The target is a GIY-YIG domain-containing protein from candidate division TM6 bacterium GW2011_GWE2_41_16, or possibly one domain of it: MFYVYVLKSLSFPDQIYVGFTNDVEQRFAAHNAGNSPHTKKYRPWTLEFYACFRNEKSAFEFEKYLKSCSGRAFMIKRLL

The starting design is an 80-residue minibinder: QRVFTARPGPGAVRVIEELAASNPELRRRIRAVFEEMASEDLDGVIEFYIRRAGRRSEEDYLEALEAIRDFLRERRRRNQ

Structure prediction before any mutation:
């Protein structure tokens, strides 16, 4: 199971994090526990979106898309 | 919180029906997009979640789903 997910900071609403994991519930909890240097300073996070892919390559390519300029515009307009 | 999934579960089925209860055409379109994304032809998105927040409409959910489906279609086209 391959998850692509998007977090939004409650305290810093412009802070968006895109990630990839095999376990979205565990990874989301780890972010809010402060176990990731890139996300700990913007805690707490809300889980705004995820998609579960059967195929790892599809998930990786979707994560890459969401991190691009066009993917950011898509997230703001449609997911956030 | 509302959840869309490609694989049926008790909570997921109820949420889909609730979101599109007043619009049968929208419900058909949402179901068709989920079924297409879950197919092996599009690499099997098997679970999908968007946090319902603020004033997001049912049409916004459909547009988000269609955008993800279109991403998967384009990826498949490039890989052929």
């Amino acid at each position: 199971m391959f998850y692509v997910y998007v977090l939004k900071s409650l305290s810093f609403p412009d802070q968006i994090y895109v990630g990839f994991t095999n376990d979205v519930e565990q990874r989301f909890a780890a972010h809010n526990a402060g176990n990731s240097p890139h996300t700990k300073k913007y805690r707490p996070w809300t889980l705004e979106f995820y998609a579960c892919f059967r195929n790892e390559k599809s998930a990786f390519e979707f994560e890459k898309y969401l991190k691009s300029c066009s993917g950011r515009a898509f997230m703001i307009k449609r997911l956030l | 919180q509302r959840v869309f999934t490609a694989r049926p579960g008790p909570g997921a089925v109820r949420v889909i029906e609730e979101l599109a209860a007043s619009n049968p055409e929208l419900r058909r379109r949402i179901r068709a997009v989920f079924e297409e994304m879950a197919s092996e032809d599009l690499d099997g998105v098997i679970e999908f979640y968007i946090r319902r927040a603020g004033r997001r409409s049912e049409e916004d959910y459909l547009e988000a789903l269609e955008a993800i489906r279109d991403f998967l279609r384009e990826r498949r086209r490039r890989n052929q």

At the site, binder residues 44 to 51 run along a target strand, making backbone hydrogen bonds to target E48, Y50, C52 and R54. Alongside, the binder's third helix covers a largely aromatic patch that includes target F49, F62, Y65 and F74. All structures and binding effects described here are computed rather than measured.

## Step 1: A67G

Binder A67, in the third helix, rests against target F74. In silico, A67G should raise affinity. Glycine only grazes that ring, while binder A64 gains contact with target R78 and the binder D43 backbone bonds to target S58. Removing the methyl may let the helix settle closer. This variant becomes the current lead.

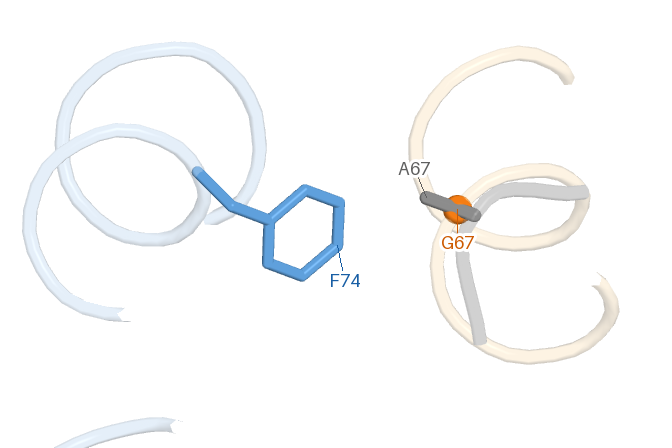
A67G beside target F74, with the old side chain gray, the new one orange and target residues blue. Only one of the repeated predictions is pictured each time, with dashes for its possible hydrogen bonds; the description keeps to bonds found in a majority of the models.

## Step 2: G44Y+E47K

Loop residue G44 bonds to the target R54 backbone, and strand residue E47 hydrogen-bonds to target Y50. With G44Y+E47K, predicted binding appears diminished. Both bonds disappear, and the tyrosine makes only glancing contacts. The loop may accommodate bulk poorly, though neither mutation is isolated.

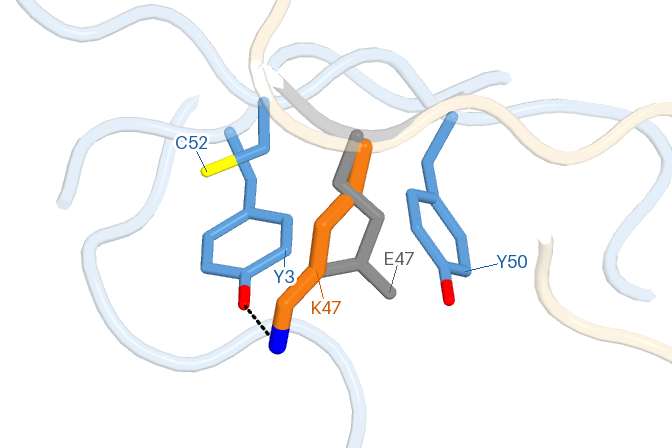
E47K with target Y3, Y50 and C52.

## Step 3: E47K+R75A

E47 leans on target Y50, while helix residue R75 bonds to target S58 and forms a salt bridge with target E61. The E47K+R75A binder is a predicted hit comparable to the current lead, which stays. Those interactions vanish, but the lysine keeps the backbone bond to target C52. Either they matter little or the mutations offset each other.

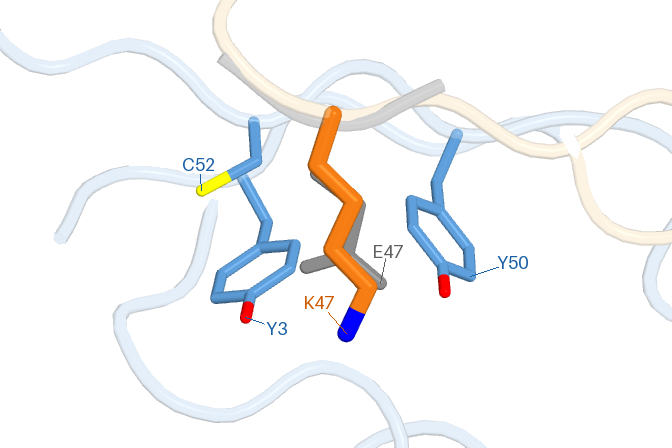
E47K near target Y3, Y50 and C52.

## Step 4: E47I

E47 engages both target Y50 and the target C52 backbone. One would expect the E47I variant to bind more weakly than the current lead. Isoleucine keeps the backbone bond but leaves the tyrosine. Since lysine is tolerated alongside R75A, the position may prefer a flexible polar side chain.

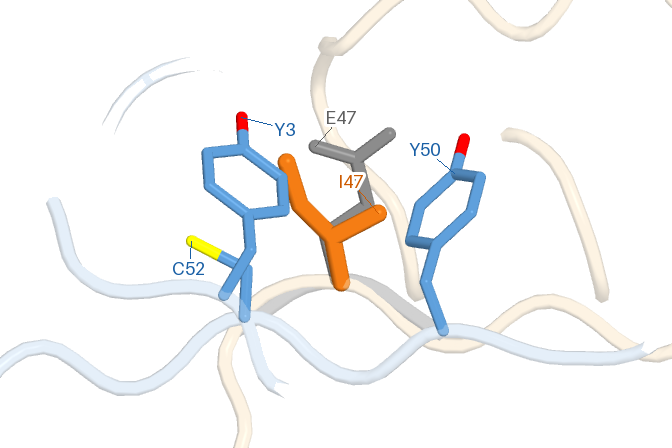
E47I with target Y3, Y50 and C52.

## Step 5: I50M

Strand residue I50 brushes target E48, F49, R78 and L79. In silico, I50M should not alter affinity. Methionine settles against target L79, but binder R51 loses contact with target T46, suggesting an even trade. Isoleucine stays.

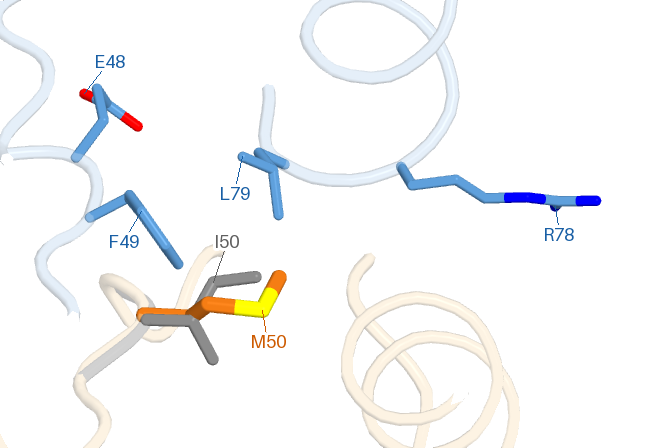
I50M among target E48, F49, R78 and L79.

## Step 6: I46Y

Strand residue I46 nestles against target M1, C52 and R54. In the presence of I46Y, modelled binding appears diminished. Tyrosine retains these neighbours and adds a hydrogen bond to target R54, but binder A38 loses its own bond to that arginine, and the bonds of binder D43 rearrange. The ring may disturb the adjoining loop.

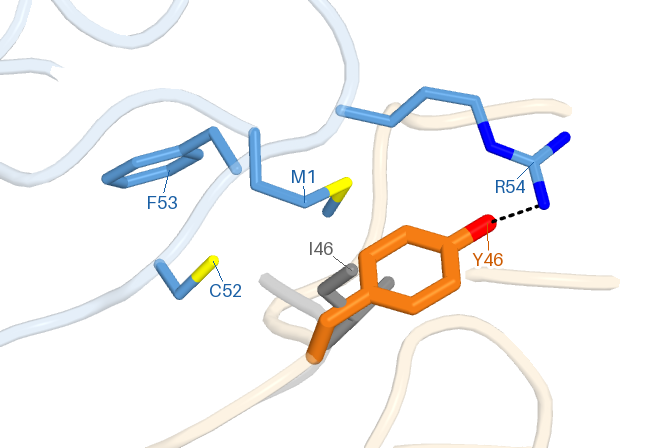
I46Y with target M1, C52, F53 and R54.

## Step 7: R51K

Just beyond the strand, R51 touches target T46 and forms a salt bridge with target E48. The R51K binder is predicted to match the current lead, and is not adopted. Lysine preserves the salt bridge and backbone bond, so its positive charge probably suffices.

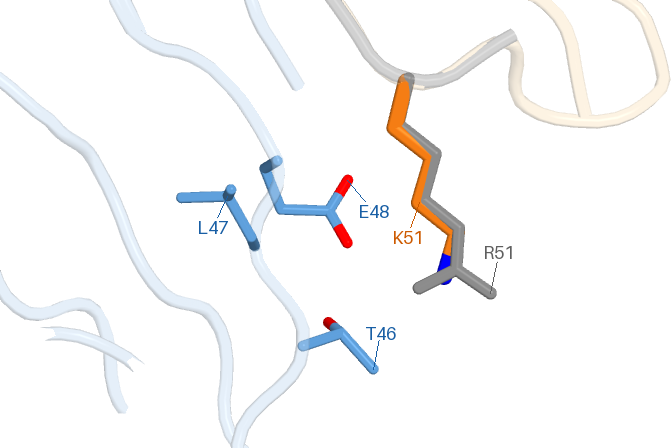
R51K with target T46, L47 and E48.

## Step 8: I68V

Helix residue I68 sits against target F49, F62 and F74. One would expect the I68V variant to bind about as tightly as the current lead. Valine reaches all three rings, which likely explains the tolerance. The lead keeps isoleucine.

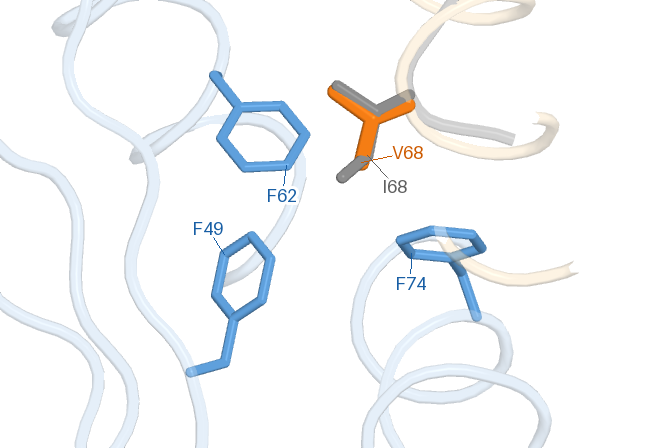
I68V among target F49, F62 and F74.

## Step 9: S39D+E47L

Loop residue S39 skims target R54, and E47 bonds to target Y50. In silico, S39D+E47L should lower affinity sharply. Aspartate finds no lasting partner, while leucine touches target Y50 and C52 without the side-chain hydrogen bond. This fits a polar preference at binder position 47, but S39D may share the cost.

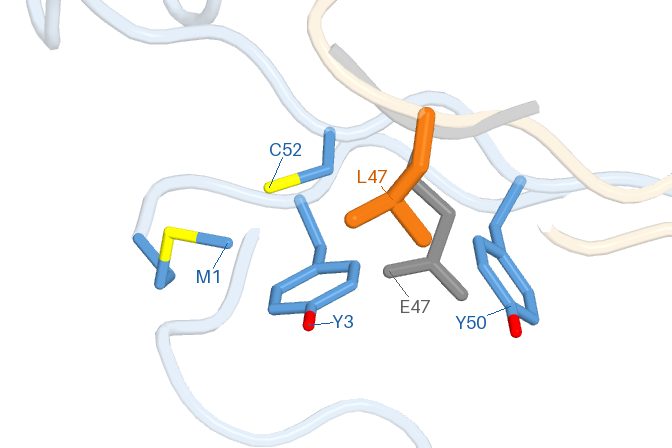
E47L with target M1, Y3, Y50 and C52.

## Step 10: L72A

Helix residue L72 lies at the fringe of target F53. With L72A, computed binding appears diminished. Alanine has no stable target contact, and binder D43 loses its hydrogen bond to target N55. The leucine's faint contact hardly explains this; it may also support the binder's fold.

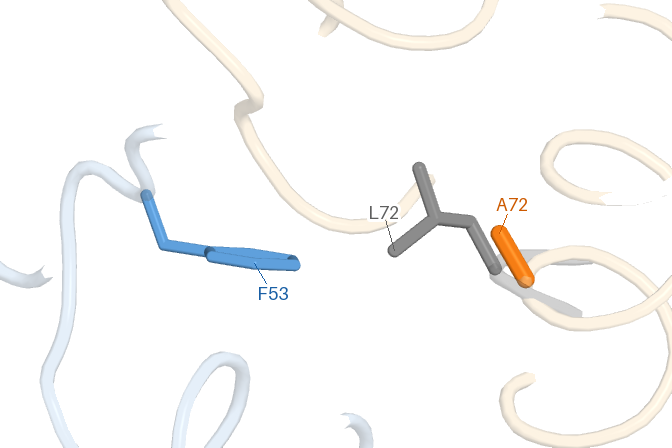
L72A beside target F53.

## Step 11: D43G+R75L

Loop residue D43 bonds to target N55 and S58, and R75 to target S58 and E61. The D43G+R75L binder is a stronger predicted hit and becomes the current lead. Glycine bonds to the backbones of target R54 and N55, and leucine lies against target E61. Binder F48 and L72 also close onto target A51 and F53, respectively. Glycine's flexibility may extend the backbone pairing, though the mutations cannot be credited separately.

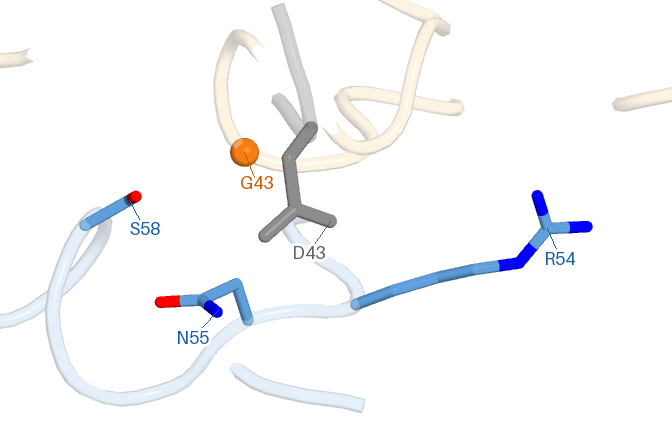
D43G with target R54, N55 and S58.

## Step 12: M37I+I50Y

M37, in the second helix, has no persistent target contact, while I50 now rests on target F49. One would expect the M37I+I50Y variant to bind more weakly than the current lead. Tyrosine reaches target L79 and bonds to the target R78 backbone, but binder G43 loses its backbone bonds. Either mutation might unseat that loop.

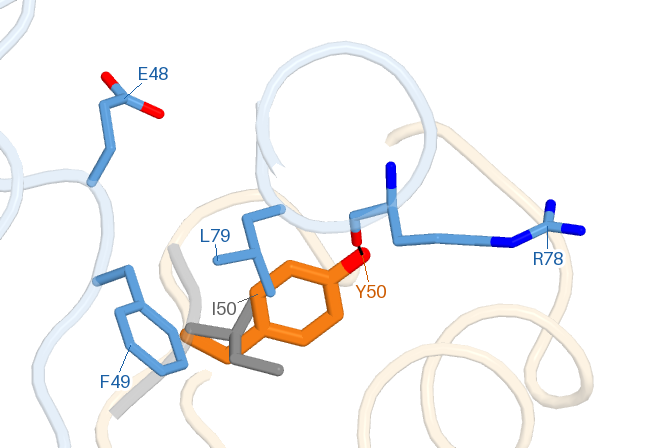
I50Y among target E48, F49, R78 and L79.

## Step 13: I46V+Y49R

I46 touches target M1, C52 and R54, and strand residue Y49 spans target L47 through Y50. In silico, I46V+Y49R should lower affinity. Valine preserves its contacts, whereas arginine holds only target Y50, pointing to lost aromatic coverage as the likelier cause.

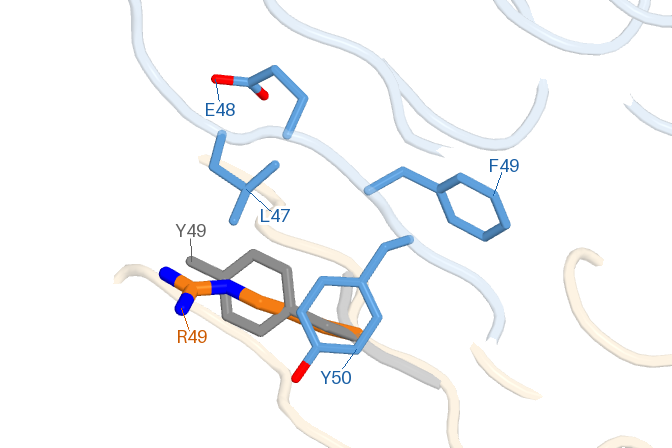
Y49R with target L47, E48, F49 and Y50.

## Step 14: I46V

Here only I46 changes, beside target M1, C52 and R54. In the presence of I46V, predicted binding appears unaffected, and the current lead stays. Valine makes the same contacts, which implicates Y49R in the preceding loss.

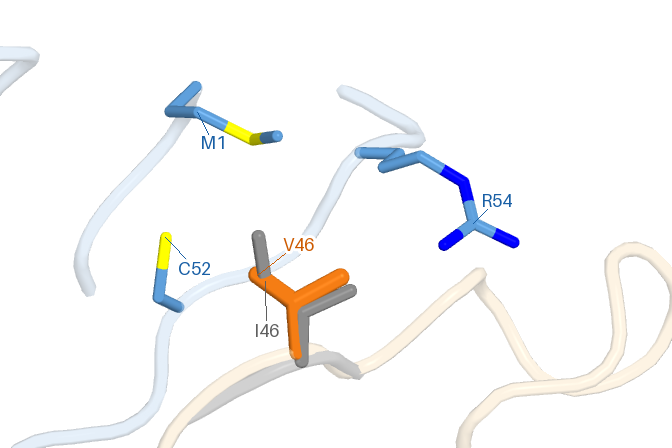
I46V with target M1, C52 and R54.

## Step 15: T5R+V45Y

Loop residue T5 grazes target Y50, and V45, just before the strand, presses on target F53. The T5R+V45Y binder is a far weaker predicted hit than the current lead. Arginine finds no steady partner, tyrosine merely brushes target C52 and F53, and binder G43 loses its backbone bonds. Crowding by the ring is plausible, though T5R may contribute.

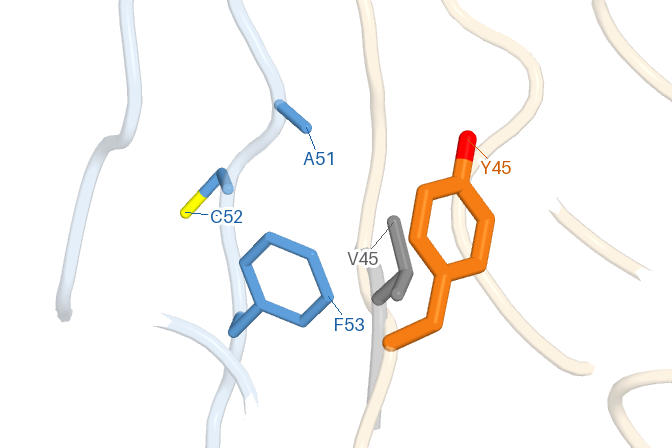
V45Y with target A51, C52 and F53.

## Step 16: G44F+Y49A

G44 pairs with the target R54 backbone, and Y49 covers target L47 through Y50. One would expect the G44F+Y49A variant to bind far more weakly than the current lead. Phenylalanine keeps its backbone bond, but those of binder G43 disappear, and alanine retains only target Y50. Both ends of the pairing probably suffer.

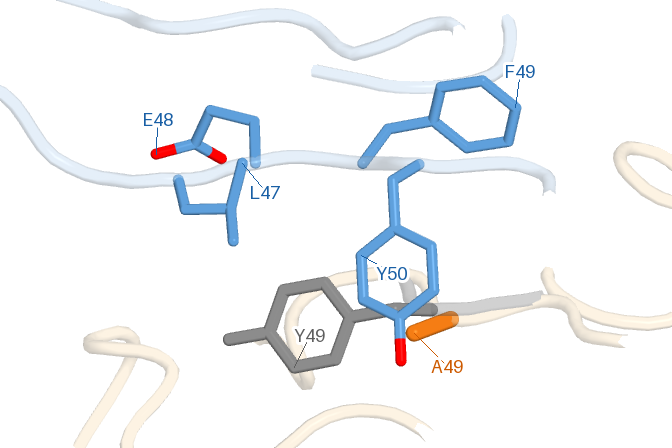
Y49A with target L47, E48, F49 and Y50.

## Step 17: E47P+R51I

E47 pairs with the target C52 backbone, and R51 holds target E48 by backbone and charge. In silico, E47P+R51I should lower affinity greatly. The binder shifts: proline meets target F49, isoleucine disengages, and binder G43 and G44 lose their backbone bonds. Proline lacks an amide hydrogen and likely disrupts the pairing, perhaps compounded by the lost salt bridge.

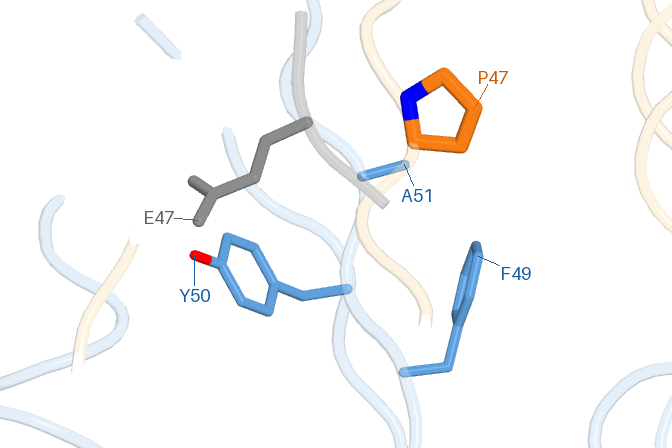
E47P with target F49, Y50 and A51, the old binder overlaid on the new pose.

## Step 18: Y49K+I68H

Y49 lies across the target strand, and I68 meets target F49, F62 and F74. With Y49K+I68H, modelled binding appears greatly diminished. Lysine keeps only target Y50, while histidine contacts target F53 and F62. Greater polarity probably suits these packing sites poorly, though each mutation's share is unknown.

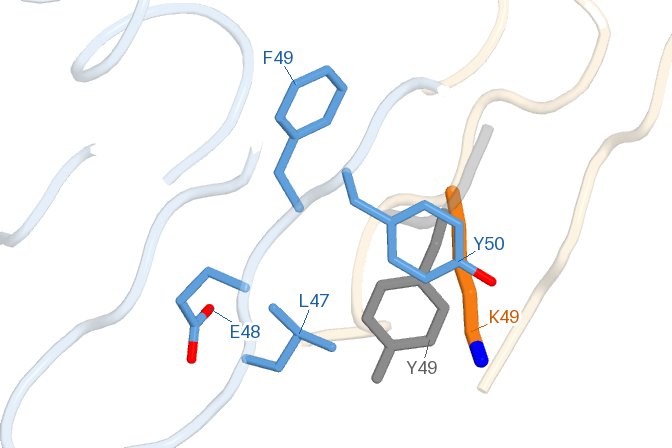
Y49K with target L47, E48, F49 and Y50.

## Step 19: G67A

Helix residue G67 only just reaches target F74. The G67A binder is a weaker predicted hit than the current lead. The restored methyl again presses on the ring. This mirrors step 1 and suggests that the extra contact obstructs a closer fit.

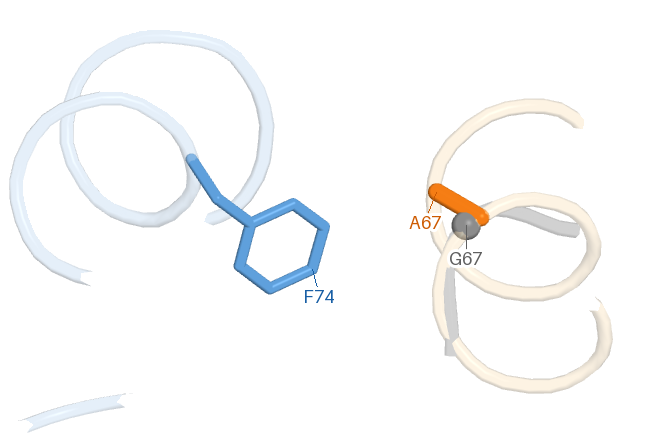
G67A beside target F74.

## The resulting design

The best design carries D43G+A67G+R75L and is predicted to bind far better than the start, with a confidently modelled interface: QRVFTARPGPGAVRVIEELAASNPELRRRIRAVFEEMASEDLGGVIEFYIRRAGRRSEEDYLEALEGIRDFLRELRRRNQ

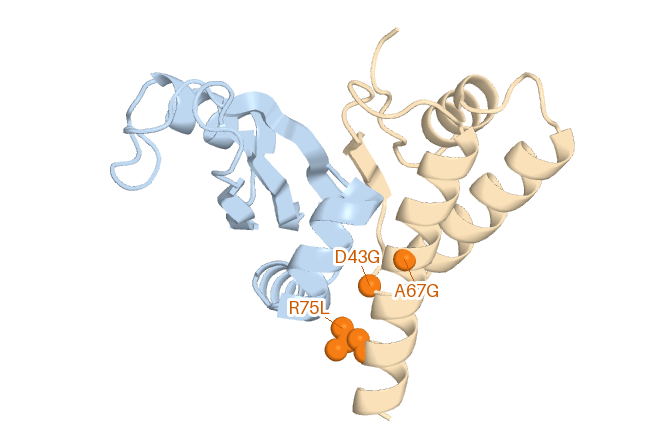
The final complex, with the target pale blue, the binder pale orange and side chains differing from the start as orange spheres.

The predictions favor a binder that pairs its backbone with target E48 through N55. On the binder, that means glycines at 43 and 44, compact branched side chains at 45 and 46, and a polar residue such as glutamate at 47. Aromatic Y49 covers the target strand, and either arginine or lysine at binder position 51 complements target E48.

In the binder's third helix, they favor glycine at 67, isoleucine or valine at 68 and leucine at 72, with no need for a salt bridge at 75. Binder F48 and F71 supply aromatic packing, and binder E63 pairs with target R78, though these positions are untested.

The predictions, several resting on paired mutations, disfavor rings at binder positions 44 to 46, aliphatic residues or proline at 47, and loss of the ring at 49. An added contact offers little when it displaces the backbone bonds around it.